# Fitting a nanobody to diphthamide biosynthesis protein 3

How can a binder grip a surface where acidic side chains, which are costly to pull out of water, lie among aromatic rings, prolines and exposed backbone? That is the problem posed by this site on diphthamide biosynthesis protein 3, formed mostly from strands and loops.

Target sequence: MSVFHDEVEIEDFQYDEDSEAYFYPCPCGDNFCITKEDLENGEDVATCPSCSLIVKVIYDKDQFMRGETVSPPSTHKELVKC

Starting nanobody: EVQLVESGGGVVQPGGSLRLSCAASGFTSDGNAHYWYRQAAGIERELIAAIIRRDRTYYVDSVKGRFTISRDNSENTMYLQMNSLRAEDTGLYYCATYVFREHRRPEKYWGQGTLVTVSS

A model of the two together, with the target as the first chain:
């Protein structure tokens, strides 16, 4: 169960092509981040590296959930590579 | 090269108003995030206001209702309107900007600060 600071449409994030990640300003003065890979996997929570705030990302999951689906073998939860 | 220059600080009586300006140069992209911070003597610098995409704004409780952050993209300038000033608002006020460029991670830049003194 998560307490979201805000719910933010993905169109309000800024995409960085080099890291393939979306950034949105955090009230703490850093940025929330969610990767393209996270979105493709159905994730909708962006996290801030500097504080514990999270935002819910509002997006069309069908637009991002294309491709083969199952990446083989993530046998553990990885931290988001932001 | 990105530069931020604050102005508008000064001495004002309690209950008074000031408008701070932060003039920016060195970038042309929209979608940047802008912040005001303040630092009182003996205290760590604190974020007090933010304005981001779609002009969404955020304020800490101590200034909410009294301060207003805004921006004018045609003048490349950010503002902080400070009303109903109190002695505890005294401090050095910094603007900061995350610059969002296509294909690049946001980078944060800081101004040099402008002093606000609220004193009778």
């Amino acid at each position: 169960m998560s307490v979201f600071h805000d719910e933010v449409e993905i169109e309000d994030f800024q995409y960085d092509e080099d890291s393939e990640a979306y950034f949105y300003p955090c009230p703490c003065g850093d940025n929330f981040c969610i990767t393209k890979e996270d979105l493709e996997n159905g994730e909708d929570v962006a996290t801030c590296p500097s504080c514990s705030l999270i935002v819910k990302v509002i997006y069309d999951k069908d637009q991002f959930m294309r491709g083969e689906t199952v990446s083989p073998p993530s046998t553990h939860k990885e931290l988001v590579k932001c | 090269e990105v530069q931020l220059v604050e102005s508008g600080g000064g001495v004002v009586q309690p209950g008074g108003s000031l408008r701070l300006s932060c003039a920016a140069s060195g970038f042309t992209s929209d979608g940047n995030a802008h912040y005001w911070y303040r630092q009182a003597a003996g205290i760590e610098r604190e974020l007090i206001a933010a304005i981001i995409r779609r002009d969404r704004t955020y304020y800490v409780d101590s200034v909410k209702g009294r301060f207003t952050i805004s921006r004018d993209n045609s003048e490349n300038t950010m503002y902080l309107q400070m009303n109903s000033l109190r002695a505890e608002d005294t401090g050095l006020y910094y603007c900061a900007t995350y610059v969002f460029r296509e294909h690049r991670r946001p980078e944060k830049y800081w101004g040099q600060g402008t002093l606000v003194t609220v004193s009778s």

Every structure and every effect on binding described here is computed, not measured. Numbering runs sequentially along each chain and follows no antibody scheme. Substitutions are always in the nanobody, whose binding loops are CDR1, CDR2 and CDR3, and each mutant is made from and compared with the current lead, the best design up to that point.

## CDR3 and CDR2 beside the target's aspartates

Tyr98 in CDR3 rests against the target's Asp30 and Asn31. Is p.Tyr98Asn a good idea or a bad idea for binding?

Prediction: A good idea; computed affinity rises sharply, and this mutant becomes the current lead. Asn98 trades those contacts for a hydrogen bond to the backbone of target Gly29. The binder's Ala50 and Ile52 also gain contact with target Pro27, and its Phe100 with target Tyr24, suggesting that the smaller side chain lets the surfaces settle closer.

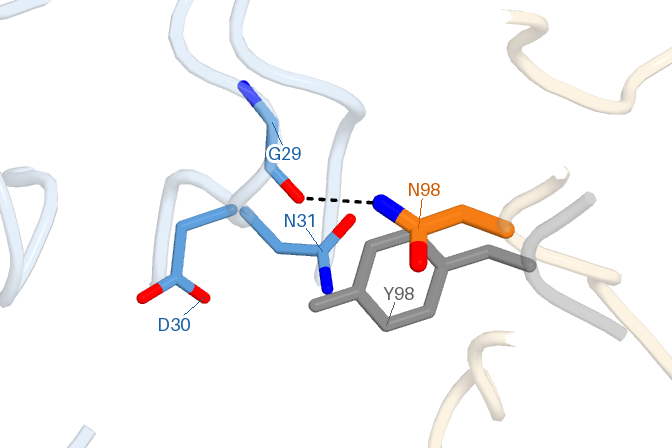
The p.Tyr98Asn site, with the old side chain in gray, the new one in orange, and target Gly29, Asp30 and Asn31 in blue. Throughout, dashed lines are the polar contacts of just the one model drawn; the text counts only contacts that most of the models share.

Arg56 in CDR2 forms a salt bridge with target Asp6. Is there reason to worry about p.Arg56Asn?

Prediction: No, it is expected to enhance binding, and it is carried forward. Asn56 has no lasting contact with the target, so its own interactions do not explain the gain. In this mutant the binder's Arg54 pairs with Asp6, so an arginine at 56 may be redundant.

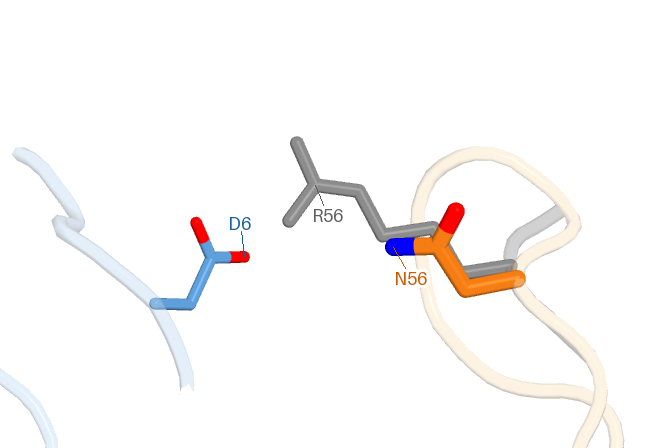
The p.Arg56Asn substitution beside target Asp6.

Arg54 now holds that salt bridge to target Asp6. What is the effect of p.Arg54Lys on binding?

Prediction: Neutral, and the current lead keeps its arginine. Lys54 makes the same salt bridge, so either positive side chain appears to serve.

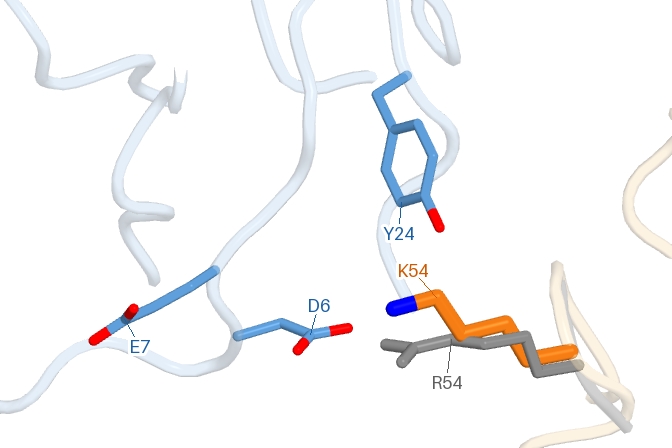
The p.Arg54Lys substitution with target Asp6, Glu7 and Tyr24.

Asn98 hydrogen-bonds to the backbone of target Gly29. Is p.Asn98Pro likely to strengthen binding?

Prediction: No, it probably weakens it greatly, and Asn98 stays. The mutant cannot be placed reliably on the target. Proline has no side-chain hydrogen-bond donor and restricts the backbone, either of which could unsettle CDR3.

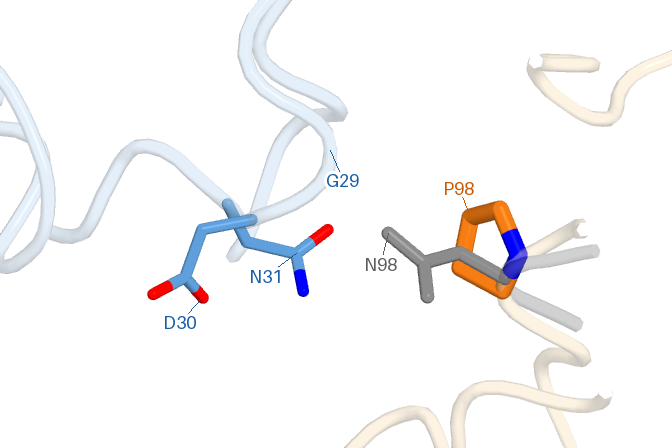
The p.Asn98Pro substitution near target Gly29, Asp30 and Asn31.

Asp55 in CDR2 makes no consistent contact with the target. After p.Asp55Gly, does the nanobody bind more or less avidly?

Prediction: Far less avidly, it seems, so Asp55 is retained. Gly55 makes no consistent contact either, leaving the loss unexplained by the interface. Perhaps aspartate supports a loop shape that flexible glycine cannot hold.

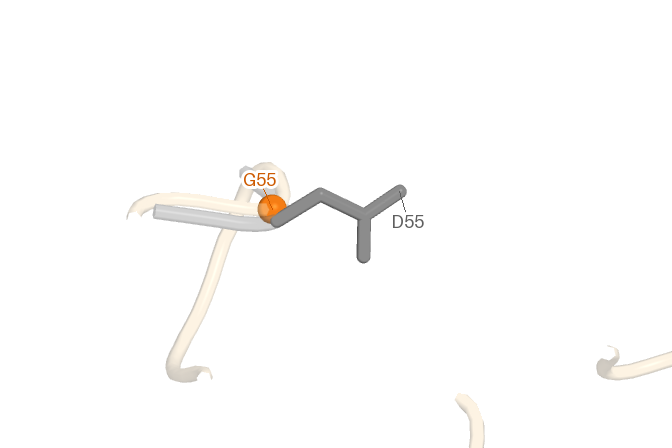
The p.Asp55Gly substitution, with no target residue near enough to be drawn.

## Along the target's Tyr24 to Asn31 stretch

Arg53 in CDR2 lies against target Tyr24 and Pro25 and hydrogen-bonds to the backbone of target Asp12. How does p.Arg53Asn compare with the current lead in affinity?

Prediction: It falls far short and is set aside. Asn53 forms a hydrogen bond to Tyr24 but gives up both the packing and the bond to Asp12, probably because it lacks arginine's reach.

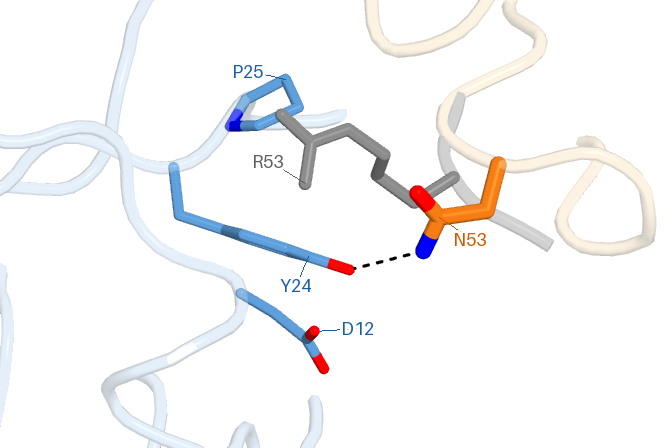
The p.Arg53Asn substitution with target Asp12, Tyr24 and Pro25.

Back at Asn98, whose partner is the backbone of target Gly29, is p.Asn98Arg a good idea or a bad one?

Prediction: A bad one; modelled binding drops steeply, and Asn98 remains. Arg98 keeps the Gly29 bond, presses against target Asp30 and Asn31, and adds a salt bridge to Asp30, while the binder's Arg105 loses its packing against target Asp16. As with tyrosine, bulk here seems to cost more than the added contacts repay.

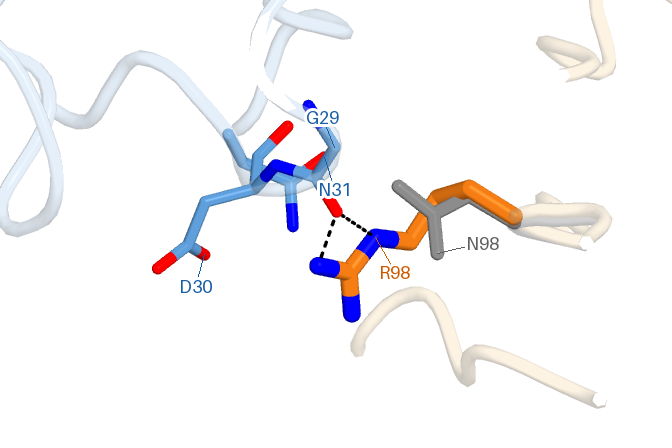
The p.Asn98Arg substitution facing target Gly29, Asp30 and Asn31.

Arg53 spans target Tyr24, Pro25 and the Asp12 backbone. Is there reason to worry about p.Arg53Leu?

Prediction: Yes, binding is predicted to worsen greatly, so Arg53 stays. Leu53 preserves the contacts with Tyr24 and Pro25 but cannot supply the hydrogen bond. Together with the asparagine mutant, this suggests that the position needs both a nonpolar stalk and a donor that reaches Asp12.

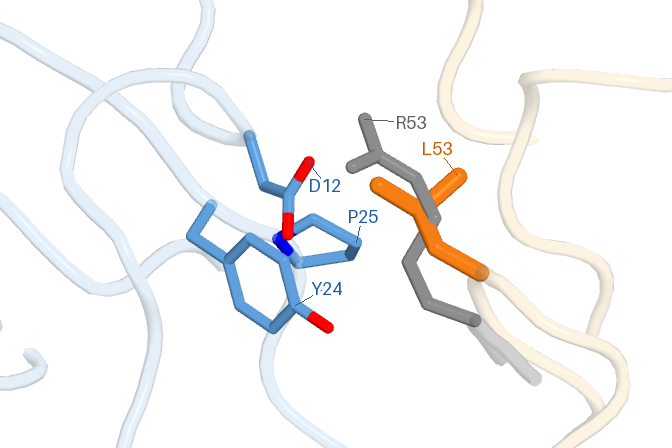
The p.Arg53Leu substitution among target Asp12, Tyr24 and Pro25.

Tyr58 in CDR2 touches target His5 and Pro27 and hydrogen-bonds to that histidine. What does p.Tyr58Asp do to binding?

Prediction: Little; the current lead stands. Asp58 still touches Pro27 but loses His5, which implies that the tyrosine's interactions with the histidine are dispensable.

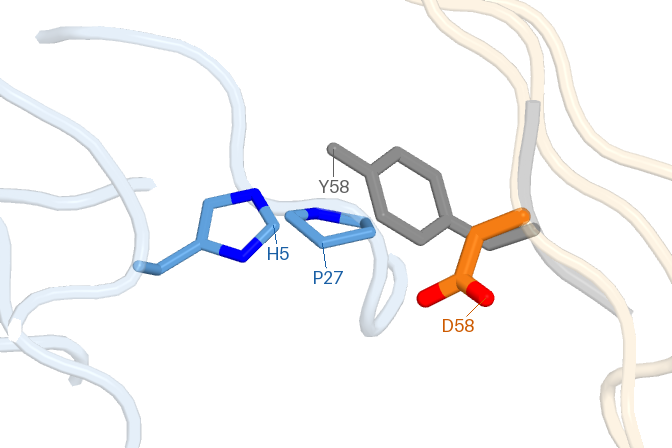
The p.Tyr58Asp substitution beside target His5 and Pro27.

## CDR3 and CDR1 around target Phe23 and Gly29

Arg105 in CDR3 lies against target Asp16 and Phe23, and its own backbone hydrogen-bonds to Asp16. Is p.Arg105Pro likely to strengthen binding?

Prediction: No, it probably weakens it, and it is not kept. Pro105 still touches Asp16, but the hydrogen bond and the Phe23 contact are gone. Proline's missing backbone NH and short reach could account for these losses.

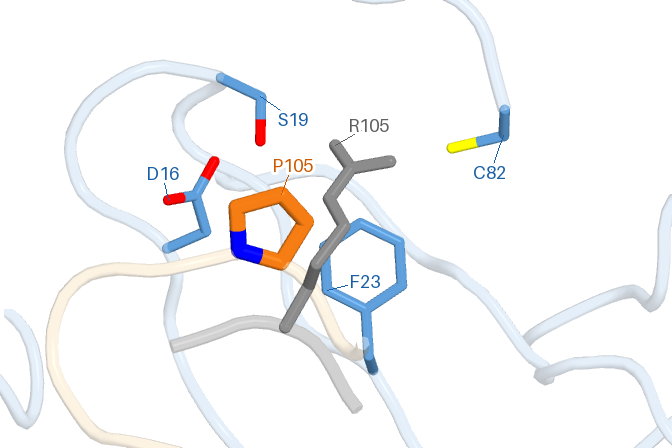
The p.Arg105Pro substitution with target Asp16, Ser19, Phe23 and Cys82.

The binder's next residue, Pro106, nestles against target Phe23 and Asn31. Is binding more or less avid after p.Pro106Tyr?

Prediction: Much less avid, apparently, and Pro106 is retained. No dependable arrangement of the complex emerges. Tyrosine may be too large for this spot, or the loop may rely on proline's rigidity.

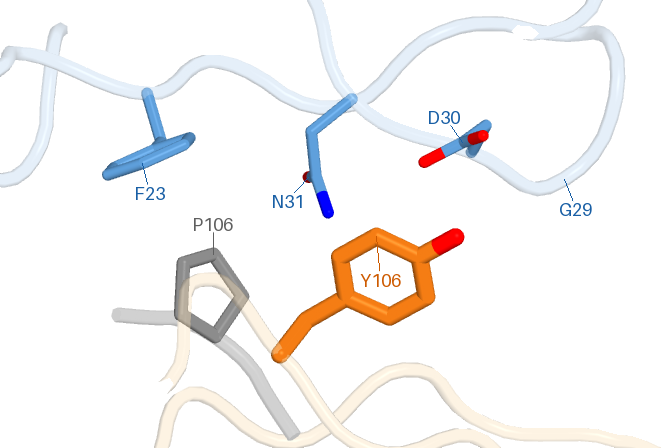
The p.Pro106Tyr substitution near target Phe23, Gly29, Asp30 and Asn31.

Tyr35 in CDR1 hydrogen-bonds to the backbone of target Cys26 and leans on target Gly29. How does the affinity of p.Tyr35Ser compare with that of the current lead?

Prediction: It falls far below, so Tyr35 stays. The mutant's position on the target is uncertain. Serine also carries a hydroxyl, but it is presumably too short to reach Cys26 and has no ring to cover Gly29.

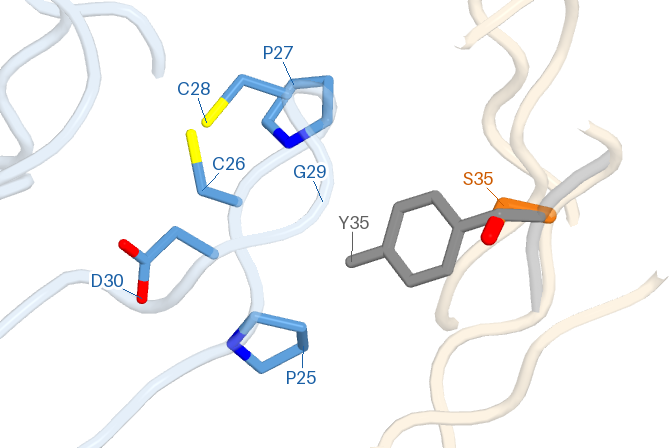
The p.Tyr35Ser mutant laid onto the current lead's pose, with target residues Pro25 through Asp30.

## Around target Pro27, Pro25 and the neighboring strands

Asn56 in CDR2 has no regular partner on the target. Is p.Asn56Tyr a good idea or a bad idea?

Prediction: A good idea; expected affinity rises, and this mutant becomes the current lead. Tyr56 settles against target His5 and Pro27, while the binder's Tyr58 lets go of His5. Binder Ile52 gains contact with target Cys26, and Arg54 a hydrogen bond to the backbone of target Glu7. The ring plausibly provides packing that neither arginine nor asparagine offers here.

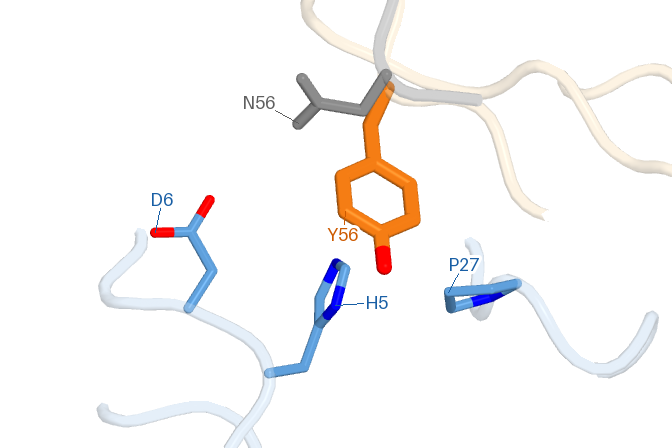
The p.Asn56Tyr substitution with target His5, Asp6 and Pro27.

Phe100 in CDR3 sits among target Gln14, Phe23, Tyr24 and Pro25. Should p.Phe100Leu be a concern?

Prediction: Yes, binding is expected to suffer badly, and Phe100 is kept. The modelled complex is too uncertain for its contacts to be read. Since leucine is also hydrophobic, the broad, flat shape of the ring is probably what matters.

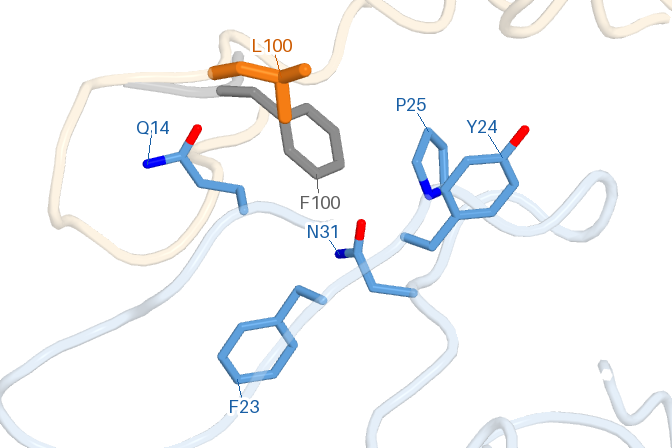
The p.Phe100Leu substitution amid target Gln14, Phe23, Tyr24, Pro25 and Asn31.

Arg105 still touches target Phe23 and Asp16, bonding to the latter through its backbone. What is the effect of p.Arg105Trp on binding?

Prediction: Negative, and strongly so; Arg105 remains. The nanobody finds no well-defined placement. Like proline, tryptophan removes a flexible, positive side chain from beside an aspartate, and its bulk may add a steric penalty.

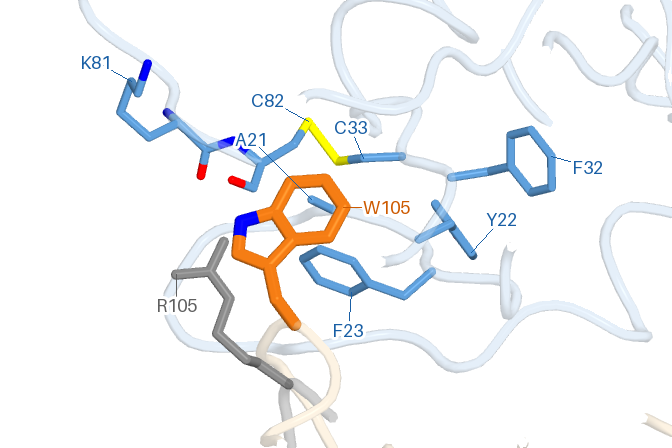
The p.Arg105Trp mutant laid onto the current lead's pose, with target residues including Tyr22, Phe23, Phe32 and Cys82.

Asn98 retains its hydrogen bond to the backbone of target Gly29. Is p.Asn98Leu likely to tighten binding?

Prediction: No, it probably loosens it greatly, and it is not adopted. Leu98 touches target Pro25, Asp30 and Asn31 but lacks the Gly29 bond. In CDR2, Ile52 loses target Cys26, Arg54 its bond to target Glu7, and Tyr56 target Pro27. Leucine is only modestly larger than asparagine, so polarity seems to matter along with size.

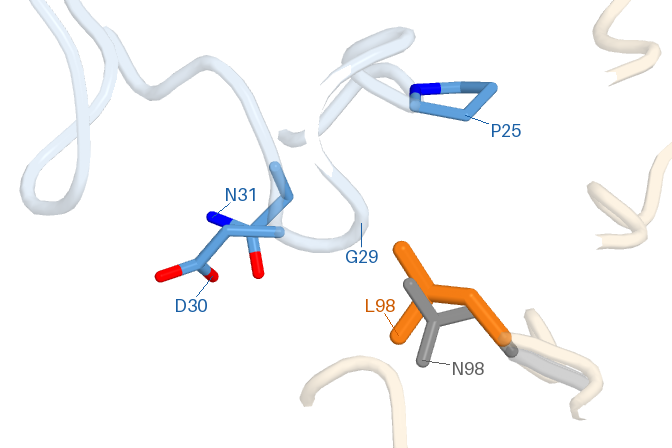
The p.Asn98Leu substitution beside target Pro25, Gly29, Asp30 and Asn31.

## The interface as a whole

The best design is p.Arg56Tyr/p.Tyr98Asn relative to the start. It is predicted to bind far better than the starting nanobody, and its interface is modelled with confidence.

Final sequence: EVQLVESGGGVVQPGGSLRLSCAASGFTSDGNAHYWYRQAAGIERELIAAIIRRDYTYYVDSVKGRFTISRDNSENTMYLQMNSLRAEDTGLYYCATNVFREHRRPEKYWGQGTLVTVSS

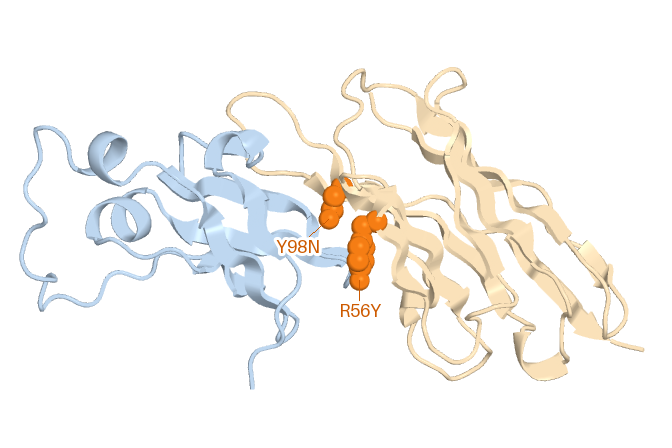
The whole final complex, with the target in pale blue, the nanobody in pale orange, and the side chains that differ from the start as orange spheres.

The predictions favor a binder that covers the target's Phe23 to Pro27 stretch and hydrogen-bonds to the backbone nearby. At binder position 98 they favor a compact polar side chain, asparagine, bonded to target Gly29. Aromatic rings do best at Phe100, over target Phe23 to Pro25; at Tyr35, which reaches the backbone of target Cys26; and at Tyr56, against target His5 and Pro27.

They also favor long, flexible arginines at 53 and 105, where the residue both packs and hydrogen-bonds, and a compact proline at 106. There is more freedom at 54, where lysine matches arginine, and at 58, where aspartate matches tyrosine, although both comparisons precede the arrival of Tyr56.

The changes they disfavor are bulky or nonpolar residues and proline at 98, smaller side chains at 35, 53 and 100, large rings at 105 and 106, proline at 105, and glycine in place of Asp55, even though that residue makes no lasting contact. Acidic as this target is, a salt bridge is no guarantee of better predicted binding: arginine forms one at both 56 and 98, and at each position an uncharged residue does better.